# Designing a nanobody against an archaeal transcription elongation factor

The target is a transcription elongation factor from Candidatus Bathyarchaeota archaeon.

Target sequence: MKRKDAKAKPKTKAKRHGVKFCPRCGSTNVFWASGLPQLWSVWECRDCGYRGPLILEDGKLAAKLREEYLKRIARKR

Starting nanobody, numbered sequentially along its chain: QLQLVESGGGLVQAGGSMRLSCAASRNINYLIMGWHRQAPGKQRELVAKIFLDYPDYADSVKGRFTISRDNTKNTVYLQMNSLKVEDTAVYYCAAFDIDDNEFYWGQGTQVTVSS

Predicted starting complex, target first:
Amino acid sequence: MKRKDAKAKPKTKAKRHGVKFCPRCGSTNVFWASGLPQLWSVWECRDCGYRGPLILEDGKLAAKLREEYLKRIARKR
Amino acid sequence: QLQLVESGGGLVQAGGSMRLSCAASRNINYLIMGWHRQAPGKQRELVAKIFLDYPDYADSVKGRFTISRDNTKNTVYLQMNSLKVEDTAVYYCAAFDIDDNEFYWGQGTQVTVSS
């Protein structure tokens, strides 16, 4: 659907499709787990084990959240 | 442990407005906060959720309900406008801790919309 359209009509690059980020650790290694509506959780992260109802599409926010995650895990040591 | 306390429910006429509040026992900055509702004989359904300042809504309430938060008060709000009889339900505050994969629920508050 995206960015290979006509030229000079930069309707295009408002957002990248398909790039999703874990809200816990900022990783892109995430997938839709599906099938558990009673649990509210539908996304999983293969890197940190997050399983929850939300995924991010904003890479700047994800990078900020990754910084906060690293602070939290350093503190828990 | 996380405790959630709802307030603000009651009786309201159709077309009216009502605001629900949910106070959390700790900082809500890394919680996914939300509201679910359950009408008699129906399954509990998600109404709205918010993480940081990014809300998301069920289709049935878009444009009528607004979820917001005040992080300094550890409180989440649901502003309900243009209420309909079918909005009648018990409304539950819910939180999901992204670090622990844990859900927490309030006791619920009744909202009754009369015609």
């Amino acid at each position: 659907m995206k960015r290979k359209d006509a030229k000079a009509k930069p309707k295009t690059k408002a957002k990248r499709h398909g790039v999703k980020f874990c809200p816990r650790c900022g990783s892109t290694n995430v997938f839709w787990a599906s099938g558990l509506p009673q649990l509210w959780s539908v996304w999983e992260c293969r890197d940190c084990g997050y399983r929850g109802p939300l995924i991010l599409e904003d890479g700047k926010l994800a990078a900020k959240l990754r910084e906060e995650y690293l602070k939290r895990i350093a503190r828990k040591r | 442990q996380l405790q959630l306390v709802e307030s603000g429910g009651g009786l309201v006429q159709a077309g009216g407005s009502m605001r629900l509040s949910c106070a959390a026992s700790r900082n809500i900055n890394y919680l996914i906060m939300g509201w679910h509702r359950q009408a008699p004989g129906k399954q509990r359904e998600l109404v709205a959720k918010i993480f940081l300042d990014y809300p998301d809504y069920a289709d049935s309430v878009k444009g009528r309900f607004t979820i917001s938060r005040d992080n300094t008060k550890n409180t989440v709000y649901l502003q309900m406008n243009s209420l309909k009889v079918e909005d009648t339900a018990v409304y539950y505050c819910a939180a999901f801790d992204i670090d622990d994969n844990e859900f927490y629920w309030g006791q619920g508050t009744q909202v009754t919309v009369s015609s």

All structures here are computed, so every effect on binding is a prediction rather than a measurement.

## CDR2 and the middle of the interface

Candidate 1 makes Y54L and D56S in the binder's CDR2. Y54 rests against L61 in a target helix, while D56 has no lasting partner. What is the pair predicted to do to binding?

Result: It strengthens predicted binding, and both mutations are kept. The new leucine only grazes target L61, but binder L52 now rests on that residue, and binder K49 hydrogen-bonds to the backbone of target P53. The loop may settle more favorably, though neither mutation can be credited alone.

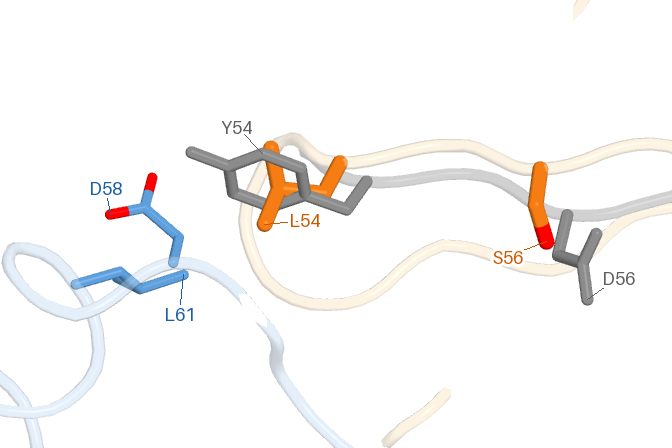
Y54L and D56S near target D58 and L61, with old side chains gray, new ones orange and target residues blue. The close-ups each come from a single predicted structure, whose polar contacts are dashed; the description keeps to bonds found in a majority of the models.

Candidate 2 makes F96I in CDR3, where the phenylalanine lies against target Y50, G52 and P53. Does modelled binding survive intact?

Result: No, it is predicted to weaken greatly relative to the best design so far. The binder cannot be placed reliably, so its contacts are unknown. Isoleucine may cover this surface less well than a flat ring.

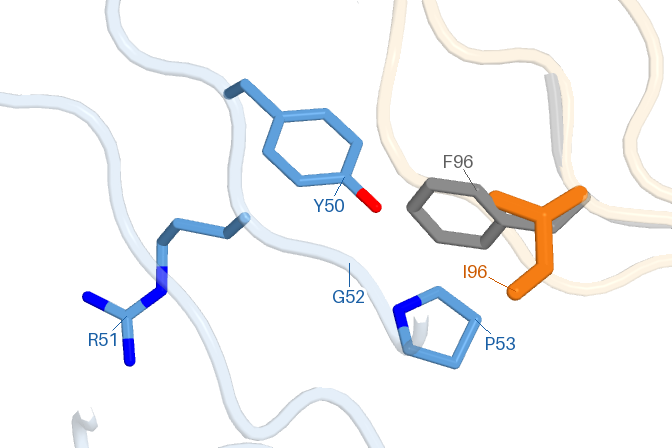
F96I laid onto the earlier design's pose, with target Y50, R51, G52 and P53.

Candidate 3 makes L52K in CDR2, replacing a leucine that touches target L61. What is this expected to do to the interaction?

Result: It tightens the predicted interaction and is carried forward. K52 forms a salt bridge with target E68, and binder Y30 now leans on and hydrogen-bonds to the same glutamate. A long, positive side chain seems well suited to this acidic spot.

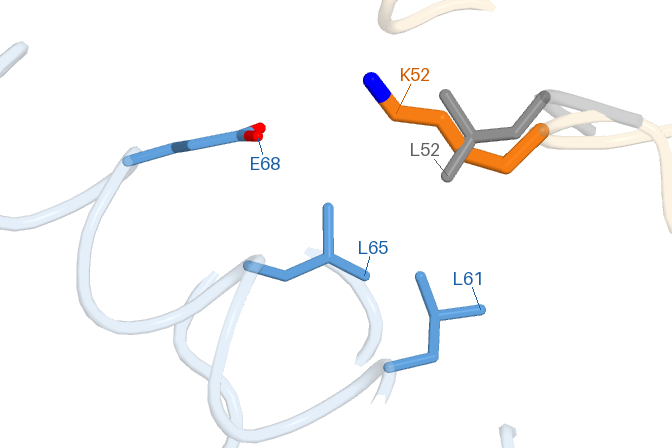
L52K with target L61, L65 and E68.

Candidate 4 combines F96E and F103W in CDR3. F96 covers target Y50, R51, G52 and P53, and F103 also meets that proline. Is this variant a stronger binder in the model?

Result: No, it is predicted to be far weaker, with no dependable bound arrangement. Burying a charge where the F96 ring sat could be costly, but this candidate cannot separate the mutations.

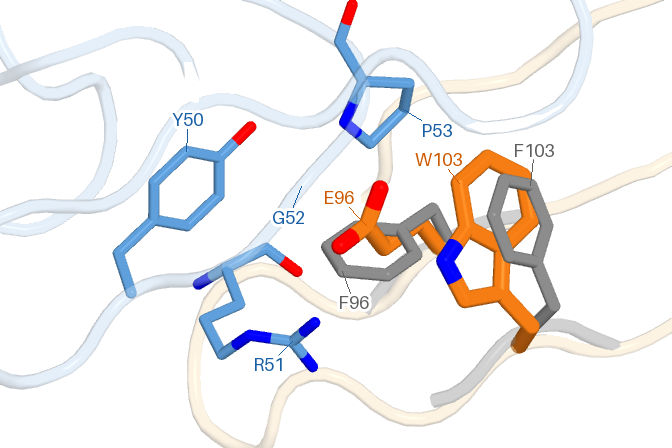
F96E and F103W laid onto the earlier design's pose, with target Y50, R51, G52 and P53.

## Around target P23 and R24

Candidate 5 pairs F51W in CDR2 with D100E in CDR3. F51 nestles against target P23, L54 and L65, while D100 just brushes target R24. What do these mutations do to computed binding?

Result: They weaken it sharply in the model. W51 touches target L54, L56, L61 and L65 but leaves P23, which binder I98 picks up. E100 remains marginal, and binder Y30 stops resting on target E68 and R72. The larger ring may displace its neighbors, although D100E could contribute.

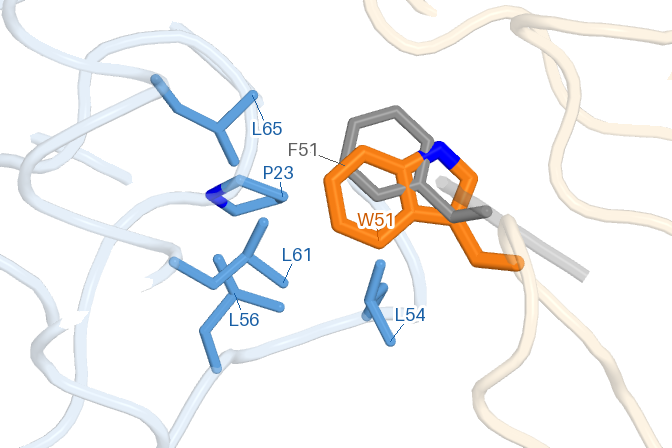
F51W with target P23, L54, L56, L61 and L65.

Candidate 6 makes I98F in CDR3. The isoleucine sits against target R24 and Y50 and makes a backbone hydrogen bond to R24. Is binding expected to survive intact?

Result: No, predicted binding falls steeply, and no trustworthy pose emerges. The rigid ring may be too bulky for this space.

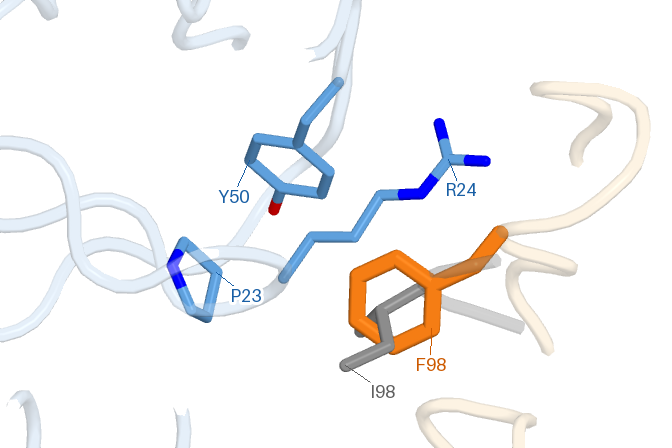
I98F with target P23, R24 and Y50.

Candidate 7 makes I98G, removing that same side chain from beside target R24 and Y50. What does this do to the modelled interaction?

Result: It loosens the predicted interaction greatly, again leaving the placement uncertain. Glycine gives up nonpolar surface and may make the loop too flexible. Together with I98F, this suggests a need for a side chain of moderate size.

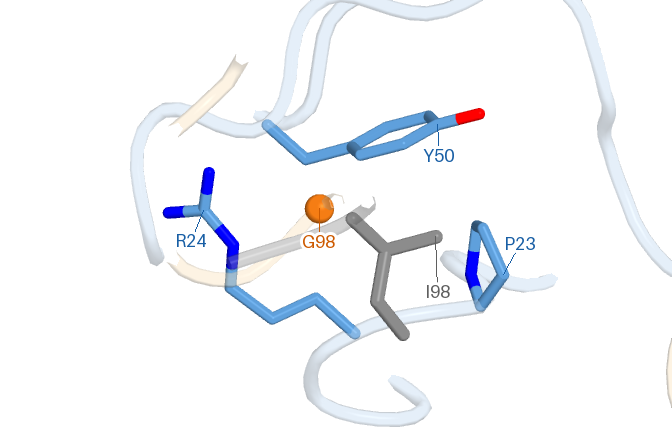
I98G laid onto the earlier design's pose, with target P23, R24 and Y50.

## The target's helical face and its G49–G52 strand

Candidate 8 joins Y30E in CDR1 to F103Y in CDR3. Y30 lies against target E68 and R72 and hydrogen-bonds to both, while F103 touches target P53. Is this variant predicted to be a stronger binder?

Result: No, it is a much weaker one in the model. E30 forms a salt bridge with target R72 but sits near the like charge of E68, and Y103 rests on target W40. Repulsion and loss of the Y30 ring are plausible causes, though F103Y may share the blame.

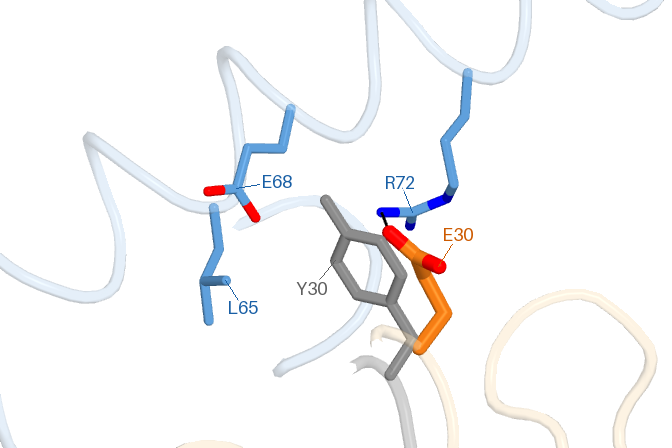
Y30E with target L65, E68 and R72.

Candidate 9 makes F96Y, adding a hydroxyl to the binder ring that spans target Y50 through P53. What does it do to predicted binding?

Result: It weakens binding in the model. Y96 gains a hydrogen bond to the backbone of target R51 and still touches R51, G52 and P53, but loses Y50. Accommodating the hydroxyl probably shifts the ring at a cost the new bond does not repay.

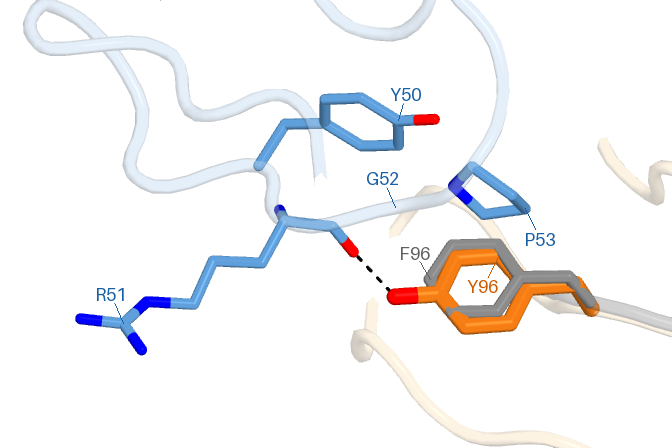
F96Y with target Y50, R51, G52 and P53.

Candidate 10 makes L54V in the binder's CDR2. In the best design so far, this leucine rests on target L61. Does computed binding survive intact?

Result: Yes, it is predicted to stay about the same, and leucine is retained. Valine scarcely reaches target L61, and binder F96 loses target R51. Meanwhile, binder K49 and K52 gain contact with target L54 and L65, respectively, so the changes may offset one another.

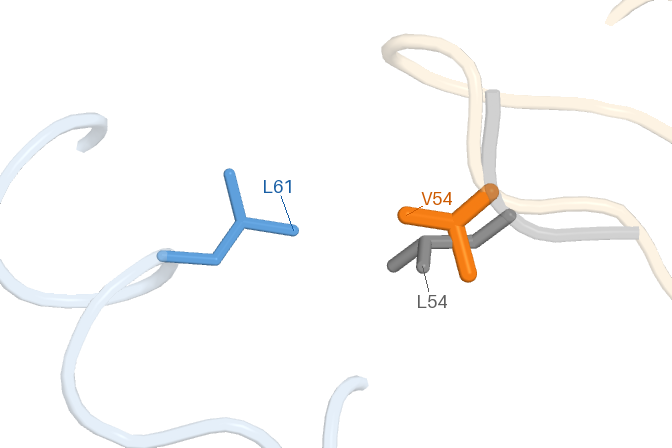
L54V with target L61.

Candidate 11 makes N101D in CDR3. The asparagine hydrogen-bonds to target R24 and the backbone of G49 and R51, and lies against Y50 and R51. How is the interaction expected to respond?

Result: The predicted interaction becomes far looser. D101 forms a salt bridge with target R24 and keeps its R51 contacts, but loses the G49 bond and the contact with Y50. Asparagine's amide can donate hydrogen bonds and aspartate's carboxylate cannot, which likely matters more here than pairing charges.

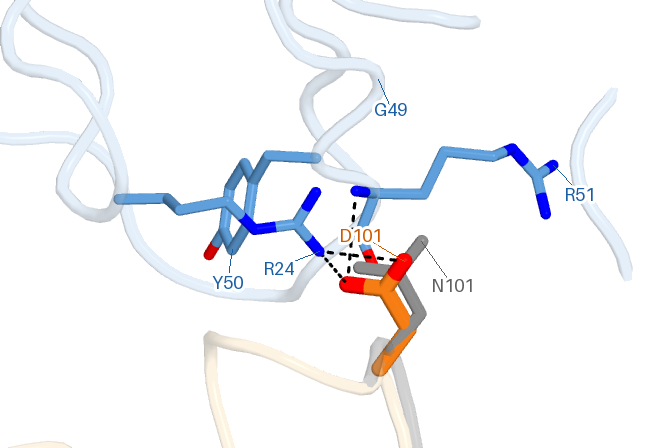
N101D with target R24, G49, Y50 and R51.

## Target P53 and L54, and the nearby helical face

Candidate 12 makes I32H in CDR1, where isoleucine contacts target P53 and L54. Is this variant modelled as a stronger binder?

Result: No, it is predicted to be weaker. H32 keeps only target L54. Binder K49 loses its bond to the target P53 backbone, and target P23 exchanges contact with binder F51 for I98. A polar ring appears to fit this nonpolar patch less well.

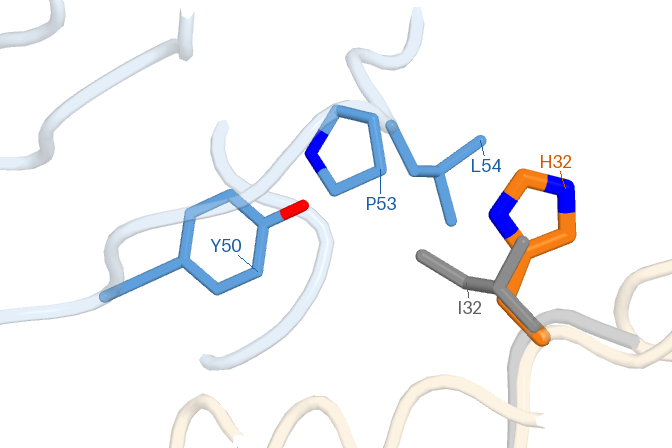
I32H with target Y50, P53 and L54.

Candidate 13 makes F96I, this time in a binder carrying K52. The original ring covers target Y50 through P53. What does the mutation do to predicted binding here?

Result: It weakens binding in the model. I96 touches target W40 and P53 but leaves the strand. Binder K49 also loses its bond to target P53, and binder F51 separates from target P23. This supports the idea that the flat ring helps seat the wider interface.

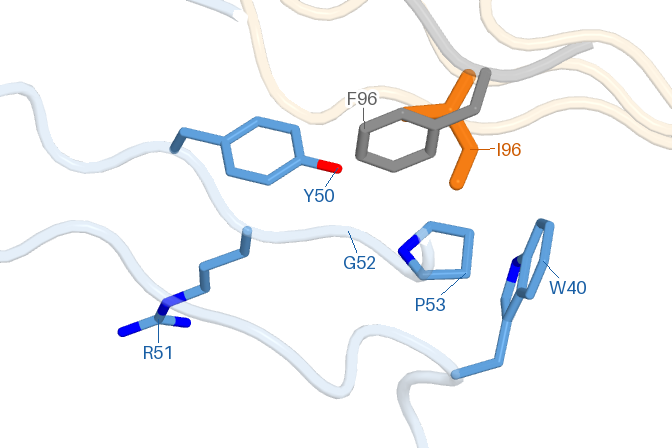
F96I with target W40, Y50, R51, G52 and P53.

Candidate 14 makes K52Y, replacing the CDR2 lysine that forms a salt bridge with target E68. Does modelled binding survive intact?

Result: Yes, predicted binding holds about steady, and lysine stays. Y52 hydrogen-bonds to target E68 and lies against L61 and L65, while binder F51 gains target L56. These contacts may compensate for the salt bridge.

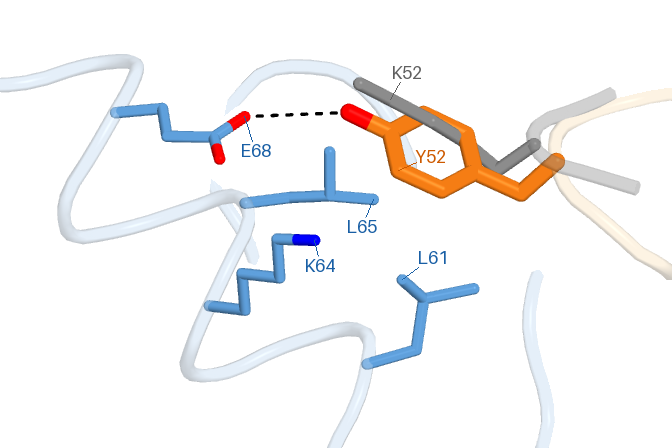
K52Y with target L61, K64, L65 and E68.

Candidate 15 combines Y30R and F51M. Binder Y30 engages target E68 and R72, and binder F51 touches target P23, L54 and L65. What does the pair do to the computed interaction?

Result: It loosens the predicted interaction drastically. R30 forms a salt bridge with target E68 and hydrogen-bonds to the R24 backbone, but presses against the positively charged R72. M51 retains only target L65. Repulsion and lost nonpolar contact could both contribute.

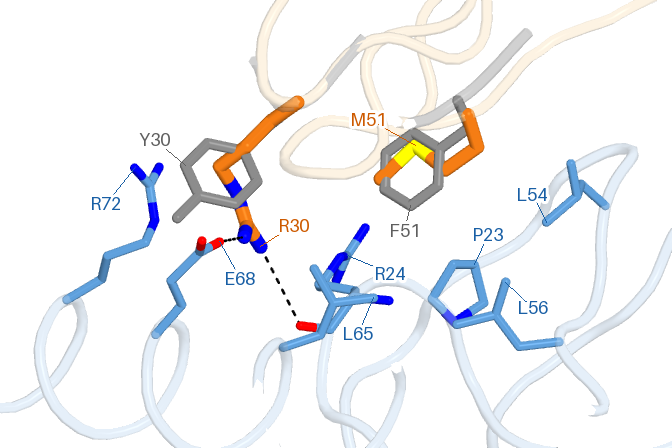
Y30R and F51M with target P23, R24, L54, L56, L65, E68 and R72.

Candidate 16 makes F103W alone in CDR3, where the phenylalanine touches target P53. Is this variant expected to be a stronger binder?

Result: Yes, it is predicted to be stronger, and the mutation is kept. W103 touches the same proline, so the contacts do not explain the gain, although a broader ring may cover it better. This points to F96E as the likely problem in candidate 4.

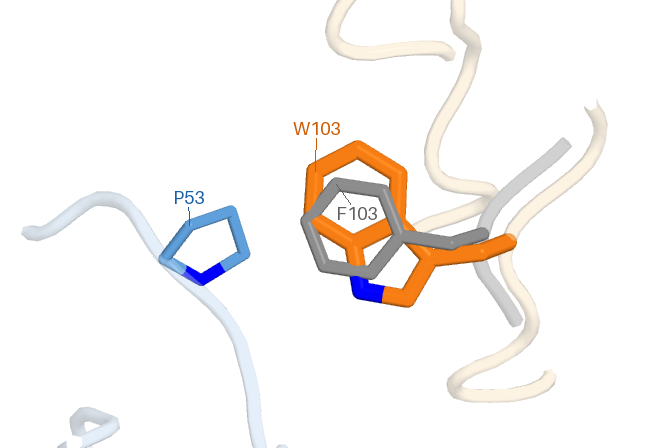
F103W with target P53.

## The whole interface

The best design overall carries L52K, Y54L, D56S and F103W. It is predicted to bind far better than the starting nanobody, with a confidently modelled interface.

Final sequence: QLQLVESGGGLVQAGGSMRLSCAASRNINYLIMGWHRQAPGKQRELVAKIFKDLPSYADSVKGRFTISRDNTKNTVYLQMNSLKVEDTAVYYCAAFDIDDNEWYWGQGTQVTVSS

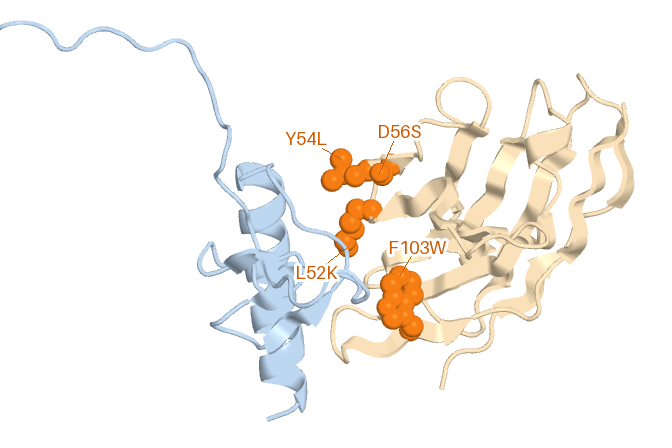
The final complex, with the target pale blue, the binder pale orange and side chains that differ from the start as orange spheres.

The predictions favor a binder whose CDR3 fits closely against target R24 and the stretch from G49 to P53. That means phenylalanine at 96, a medium-sized nonpolar residue such as isoleucine at 98, asparagine's amide at 101 and tryptophan at 103. Around target P53 and L54, they favor nonpolar binder I32 and probably F51, which is only changed in pairs, with binder K49 bonding to the target backbone.

On the helical face, binder position 52 does best with a side chain that bonds to target E68, either lysine or tyrosine, and binder position 54 accepts leucine or valine. Binder D99 pairs with target R72, while neutral binder Y30 appears to suit the opposite charges of target E68 and R72.

The predictions argue against replacing the ring at 96, enlarging or removing the side chain at 98, and placing histidine at 32. They also disfavor a negative charge at 101 and, less certainly, either charge at 30: a new salt bridge may not repay the fit and hydrogen bonds it displaces.